User: The target is a DUF6894 domain-containing protein from Microvirga: MPRYFFNIRDGHDLDEDEEGIELPDLEAARAEALATVEELRDELADAGNIELEITDETGRRLLTVPFFRGGQGGRRR

The starting design is an 89-residue minibinder: SRRRIREAIARIAELKGELPEAKKRLAEVGRELQRVQALFAADPGNRAIYRELSKAYVKFIREHLHYRAVTYNLAMTQLYLARLLAQNQ

Structure prediction before any mutation:
């Protein structure tokens, strides 16, 4: 089962995921990231410009998921 | 086959064993986030507290993702077992 790494970017700071998470495929990794964003949106409304960067084991960037969509979170930063 | 069924049952037990630890980790970072949020609310101009708040958000997001992934993998393995059992009727 592939392992995906969920790096978290907060402006210039990148927090690298050293553990990673086993998931069946990239579509599953994307769905879990999007669900996390939707579930936590109100909890983290002051989080600013946080993005999730999904990589594979080689560090190749596969997908970026912003914590806000359109201009919602952008109005805060 | 019965081998695949036994393997799926064992994996389900393994994932069920992982859930309490994942839930505990998530609760711990959630409490820390709440604590730092309260500190920031009391002193919102404090840059050191703001940096701690950012770190607490990052930990909470990662543990939440981890908990979701364990839950997802458990659900998918349970579905796989159900399909194996249906094929053996």
């Amino acid at each position: 089962m592939p392992r995906y790494f969920f790096n978290i970017r907060d402006g210039h700071d990148l927090d690298e995921d050293e553990e990673g998470i086993e998931l069946p495929d990239l579509e599953a990794a994307r769905a879990e990231a999007l669900a996390t964003v939707e579930e936590l949106r109100d909890e983290l409304a002051d989080a600013g410009n946080i993005e999730l960067e999904i990589t594979d084991e080689t560090g190749r960037r596969l997908l970026t998921v912003p914590f806000f969509r359109g201009g919602q979170g952008g109005r805060r930063r | 086959s019965r081998r695949r069924i036994r393997e799926a049952i064992a994996r389900i037990a393994e994932l069920k064993g992982e859930l309490p630890e994942a839930k505990k980790r998530l609760a711990e970072v959630g409490r820390e986030l709440q604590r730092v949020q309260a500190l920031f609310a009391a002193d919102p101009g404090n840059r050191a507290i703001y940096r701690e708040l950012s770190k607490a958000y990052v930990k909470f997001i990662r543990e939440h993702l981890h908990y979701r992934a364990v839950t997802y993998n458990l659900a998918m393995t349970q579905l796989y077992l159900a399909r194996l059992l249906a094929q053996n009727q």

Where do they meet?

Expert: The binder's second helix covers a hydrophobic patch including target Phe6, Ile8, Leu40 and Leu44, bordered by acidic residues such as Asp15, Glu32 and Glu39. All structures and outcomes here come from computation, not experiment. Each design is built on and compared with the incumbent, the best so far.

User: What does p.Arg68Tyr + p.Asn73Phe do?

Expert: The predicted effect is strongly negative. In the starting binder, Arg68 forms salt bridges with target Glu32 and Glu39, and Asn73 hydrogen-bonds to the target's Glu22 backbone. Aromatic replacements probably forfeit these links, though the variant cannot be placed reliably.

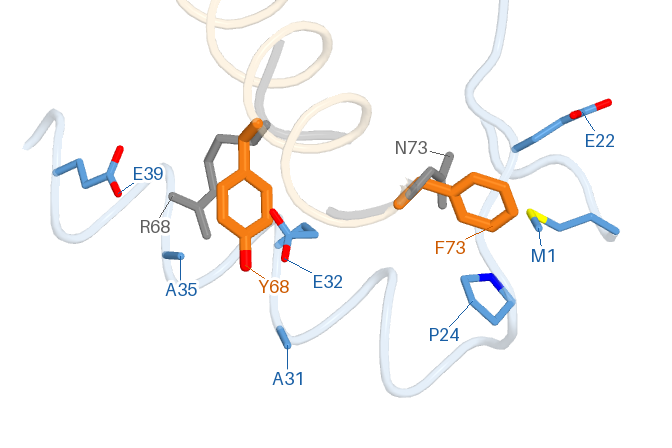
p.Arg68Tyr + p.Asn73Phe overlaid on the starting pose near target Glu22, Glu32 and Glu39, with old side chains gray, new ones orange and target residues blue. Dashes in these pictures mark polar contacts in a single prediction; the description keeps to bonds found in a majority of the models.

User: And p.Tyr57Glu?

Expert: It outperforms in silico and becomes the incumbent. Tyrosine rests against target Leu44 and Ala47. Glutamate keeps Leu44, reaches Ile50 and hydrogen-bonds to the Ala45 backbone, so it may suit this edge by combining a nonpolar stem with a polar tip.

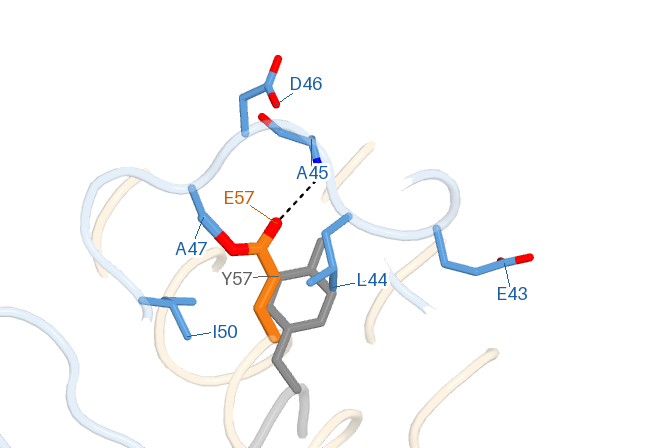
p.Tyr57Glu beside target Leu44, Ala45 and Ile50.

User: What about p.His64Arg + p.Met76Ile?

Expert: This pair is predicted to weaken binding and is dropped. Binder Arg64 replaces a hydrogen bond to target Glu39 with a salt bridge, and binder Ile76 gains contact with target Pro24. Contacts with target Glu43 and Ile8 are lost elsewhere, perhaps outweighing those gains.

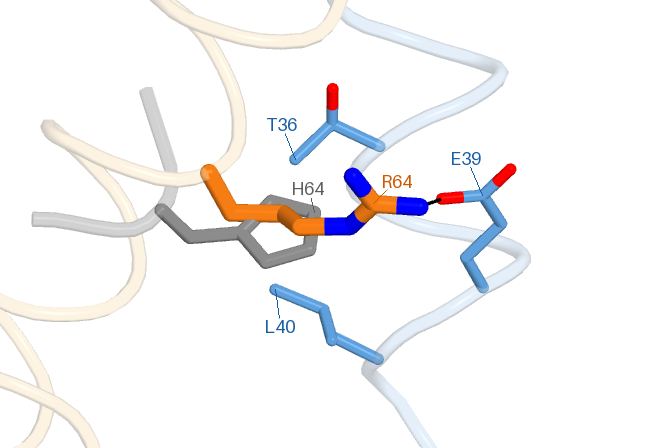
p.His64Arg near target Thr36, Glu39 and Leu40.

User: How does p.Ser54Asp + p.Ile61Val fare?

Expert: It underperforms in silico. The aspartate pairs with target Arg76 but sits near the like-charged Asp10. Binder Ile61 nestles among target Ile8, Leu40, Leu44, Ile50 and Phe67, whereas the shorter valine misses Leu44 and Ile50. Either repulsion or looser packing could be responsible.

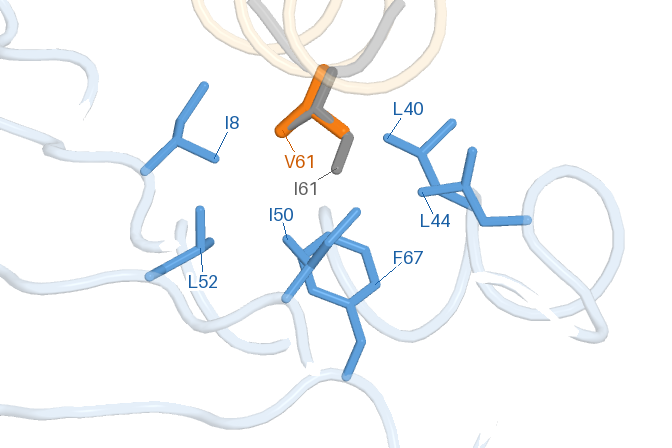
p.Ile61Val among target Ile8, Leu40, Leu44 and Ile50.

User: What happens with p.Phe60His?

Expert: Its predicted effect is negative. Phenylalanine lies against target Leu40 and Glu43; histidine retains Leu40 and hydrogen-bonds to Glu43, while binder Arg68 loses its hydrogen bond to target Thr36. A nonpolar ring seems better suited here.

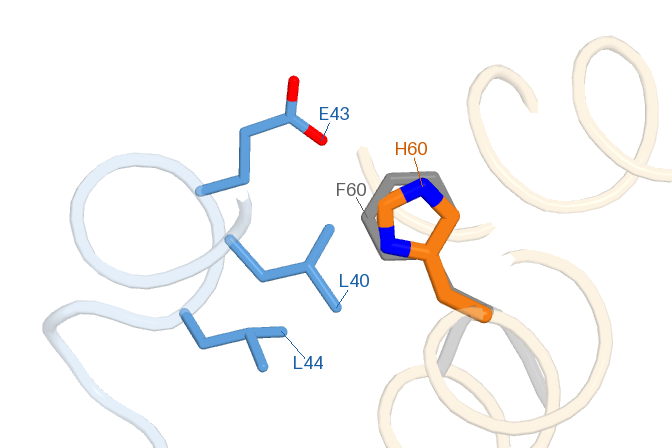
p.Phe60His beside target Leu40, Glu43 and Leu44.

User: And p.Leu33Asn + p.Ile61Met?

Expert: Binding is predicted to weaken. Methionine keeps isoleucine's partners and adds target Leu52, while binder position 33 only grazes the target either way. The contacts do not explain the result, though methionine's flexibility or asparagine's low helix propensity might.

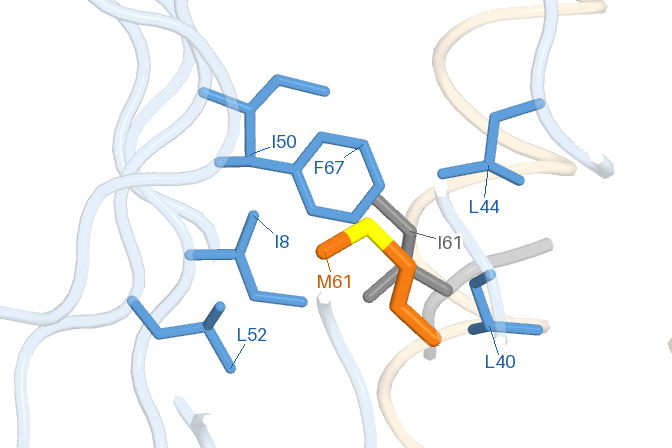
p.Ile61Met among target Ile8, Leu52 and Phe67.

User: What does p.Ile61Trp + p.His66Lys give?

Expert: The predicted effect is neutral, so the incumbent stays. The binder sits differently, with tryptophan touching only target Leu40. Lysine exchanges histidine's hydrogen bond to target Glu19 for salt bridges with Asp17 and Glu19, possibly offsetting the lost packing.

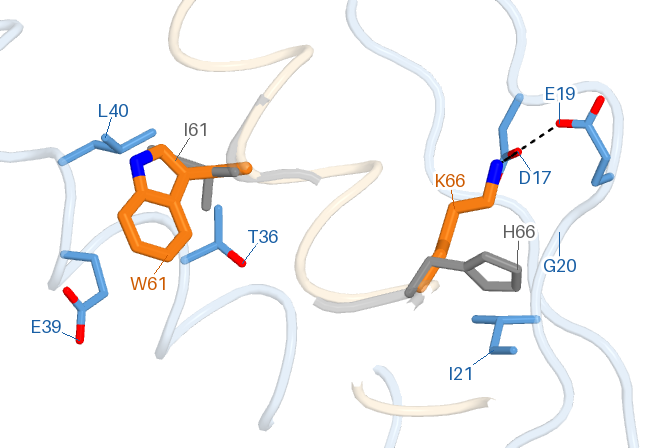
p.Ile61Trp + p.His66Lys near target Asp17, Glu19 and Leu40, with the old binder overlaid on the new pose.

User: How about p.Phe40His + p.His64Ala?

Expert: This design is predicted to strengthen binding, and both substitutions carry forward. Binder position 40, previously without stable contact, just brushes target Asp46. Alanine gives up the hydrogen bond to target Glu39 but keeps Leu40, and binder Arg68 now settles against target Ala35 and Thr36. The smaller residue may make room, although neither substitution is tested alone.

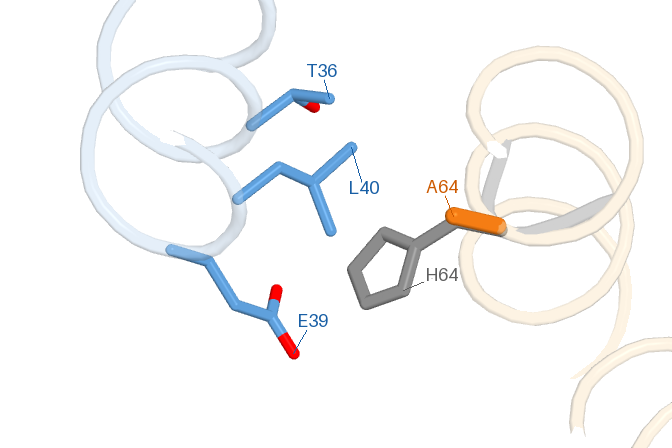
p.His64Ala near target Thr36, Glu39 and Leu40.

User: And p.Glu57Ile + p.Arg62Asn?

Expert: It underperforms badly in silico and yields no dependable pose. The incumbent's Arg62 hydrogen-bonds to the backbone of target Phe6 and Asp15 and forms salt bridges with Asp15 and Asp17. Short, neutral asparagine is unlikely to reproduce that network, and replacing binder Glu57 may also disturb packing around target Leu44.

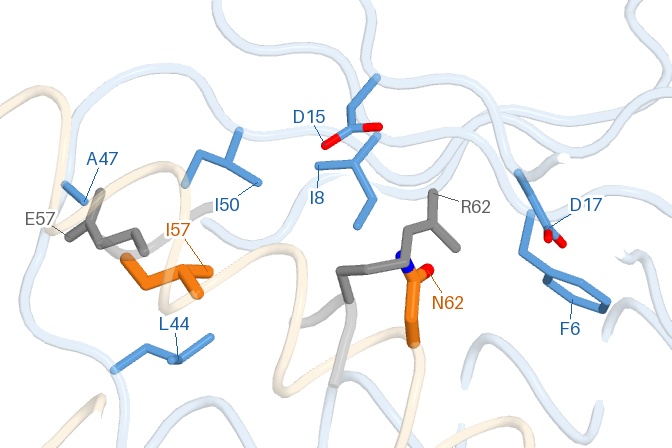
p.Glu57Ile + p.Arg62Asn with target Phe6, Asp15, Asp17 and Leu44.

User: What about p.Tyr50Asn + p.Ile61Phe?

Expert: A large weakening of binding is predicted. Binder Tyr50 has little contact to lose. Phenylalanine reaches target Thr36, Val37 and Leu52 but leaves Leu44 and Ile50, and the binder shifts, drawing its Phe60 off target Glu43 and Leu44. Bulk alone is an incomplete explanation, since the tryptophan design holds level.

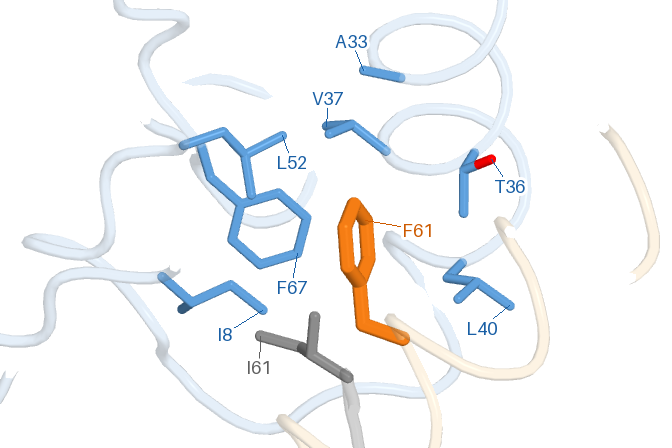
p.Ile61Phe among target Thr36, Val37 and Leu52.

User: What does p.Gln34Arg do?

Expert: Essentially nothing changes in silico, and it is not kept. Neither side chain at this first-helix position makes lasting contact with the target.

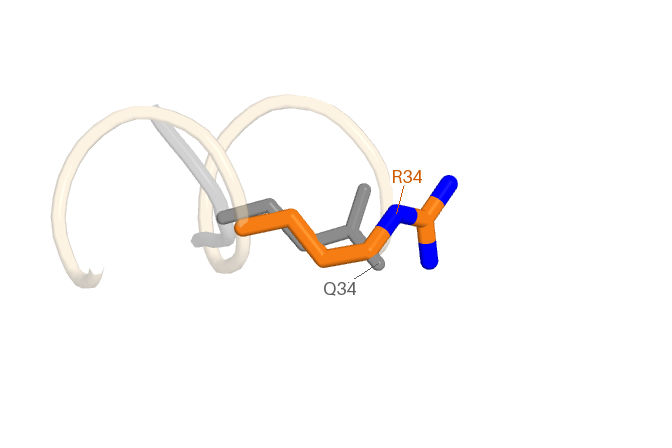
p.Gln34Arg, with no target residue near enough to draw.

User: And p.Gly30Leu + p.Tyr67Arg?

Expert: The predicted effect is positive, making this the incumbent. Neither old residue engages the target consistently. Now leucine, on the first helix, leans on target Glu43, and arginine, on the second, forms a salt bridge with target Glu39. Binder Gln34 also gains a hydrogen bond to target Glu43. Either substitution, or both, may help by engaging this acidic rim.

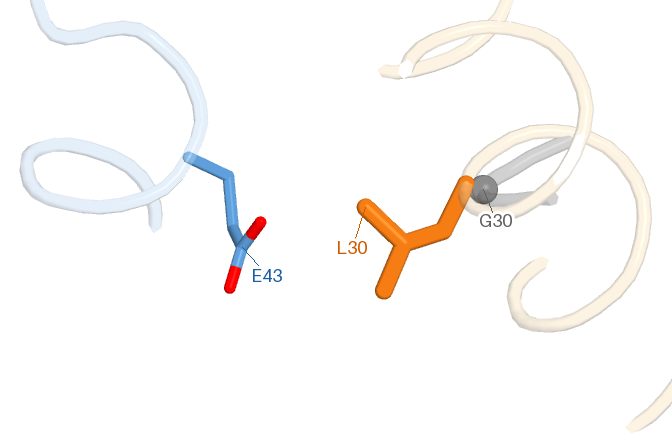
p.Gly30Leu beside target Glu43.

User: How does p.Arg62Gln + p.Leu65Thr compare?

Expert: It underperforms by a wide margin in silico. Glutamine hydrogen-bonds to target Asp15 but lacks arginine's salt bridges and backbone bonds. Leucine touches target Phe6, Ile8 and Thr36, while threonine reaches only Phe6. Both losses plausibly contribute.

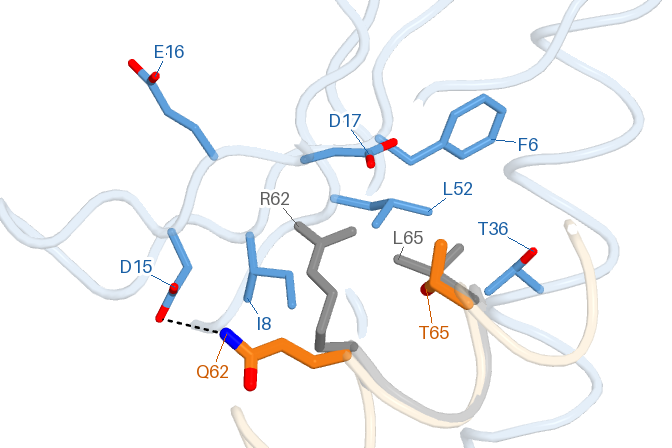
p.Arg62Gln + p.Leu65Thr near target Phe6, Ile8, Asp15 and Asp17.

User: What about p.Arg67Tyr + p.Arg68Tyr?

Expert: The predicted effect is sharply negative. Both arginines pair with target Glu39, and binder Arg68 also with target Glu32, whereas the tyrosines make almost no contact. The binder shifts, and its first helix loses target Glu43. Positive charge appears important along this acidic helix.

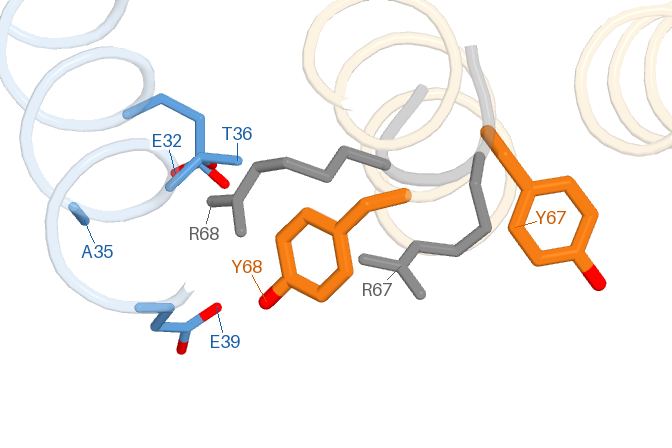
p.Arg67Tyr + p.Arg68Tyr beside target Glu32, Thr36 and Glu39.

User: And p.Gln34Arg on this incumbent?

Expert: Predicted binding is about the same, so glutamine stays. This time a hydrogen bond to target Glu43 becomes a salt bridge, apparently an even trade.

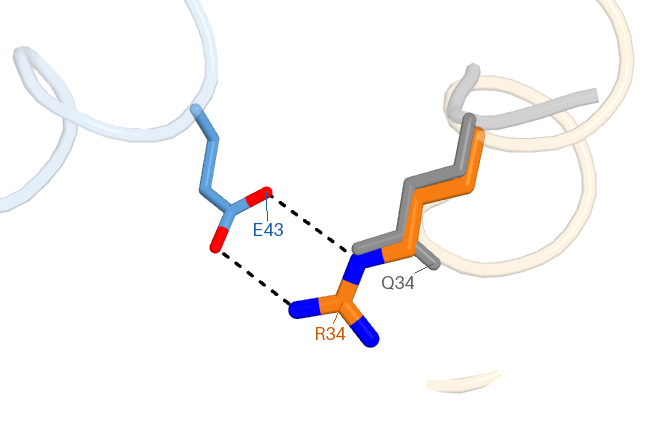
p.Gln34Arg beside target Glu43.

User: What does p.Phe60Tyr + p.Ala69Leu do?

Expert: It is predicted to weaken binding. Tyrosine keeps phenylalanine's contacts with target Leu40, Glu43 and Leu44, and leucine meets target Glu19 and Ile21, where alanine only skims Ile21. Elsewhere, contacts move from target Arg76 to Arg75. None of this clearly explains the decline.

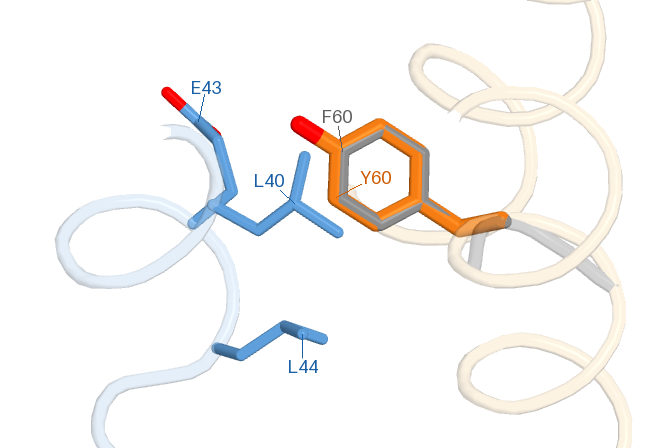
p.Phe60Tyr near target Leu40, Glu43 and Leu44.

User: Which design ranks highest overall?

Expert: The one carrying p.Gly30Leu + p.Phe40His + p.Tyr57Glu + p.His64Ala + p.Tyr67Arg. It far outperforms the start in silico, with a confidently predicted interface: SRRRIREAIARIAELKGELPEAKKRLAEVLRELQRVQALHAADPGNRAIYRELSKAEVKFIREALHRRAVTYNLAMTQLYLARLLAQNQ

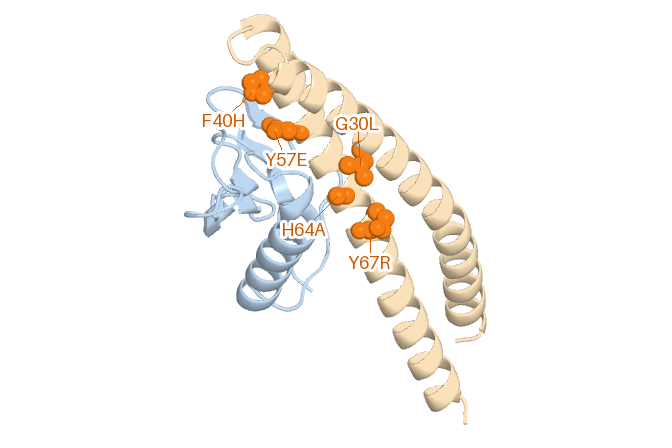
The final complex, with the target pale blue, the binder pale orange and substituted side chains as orange spheres.

User: What does this target want from a binder?

Expert: The predictions favor a helix with a hydrophobic center and positively charged flanks. Binder Phe60, Ile61 and Leu65 cover the patch around target Ile8 and Leu40. Binder Arg62 meets target Asp15 and Asp17, while binder Arg67 and Arg68 serve the target's Glu32 and Glu39 edge. Glutamate is favored over tyrosine at binder position 57. Alanine at 64 and leucine at 30 also look useful, though that evidence comes from paired substitutions.

The predictions disfavor replacing binder Arg62 or Arg68 with neutral residues, as every such design falls far behind, albeit always with a second substitution. Designs with more polar rings at 60, or with valine, methionine or phenylalanine at 61, also lose ground. An added salt bridge is no guarantee of better predicted binding, especially when packing is lost alongside it.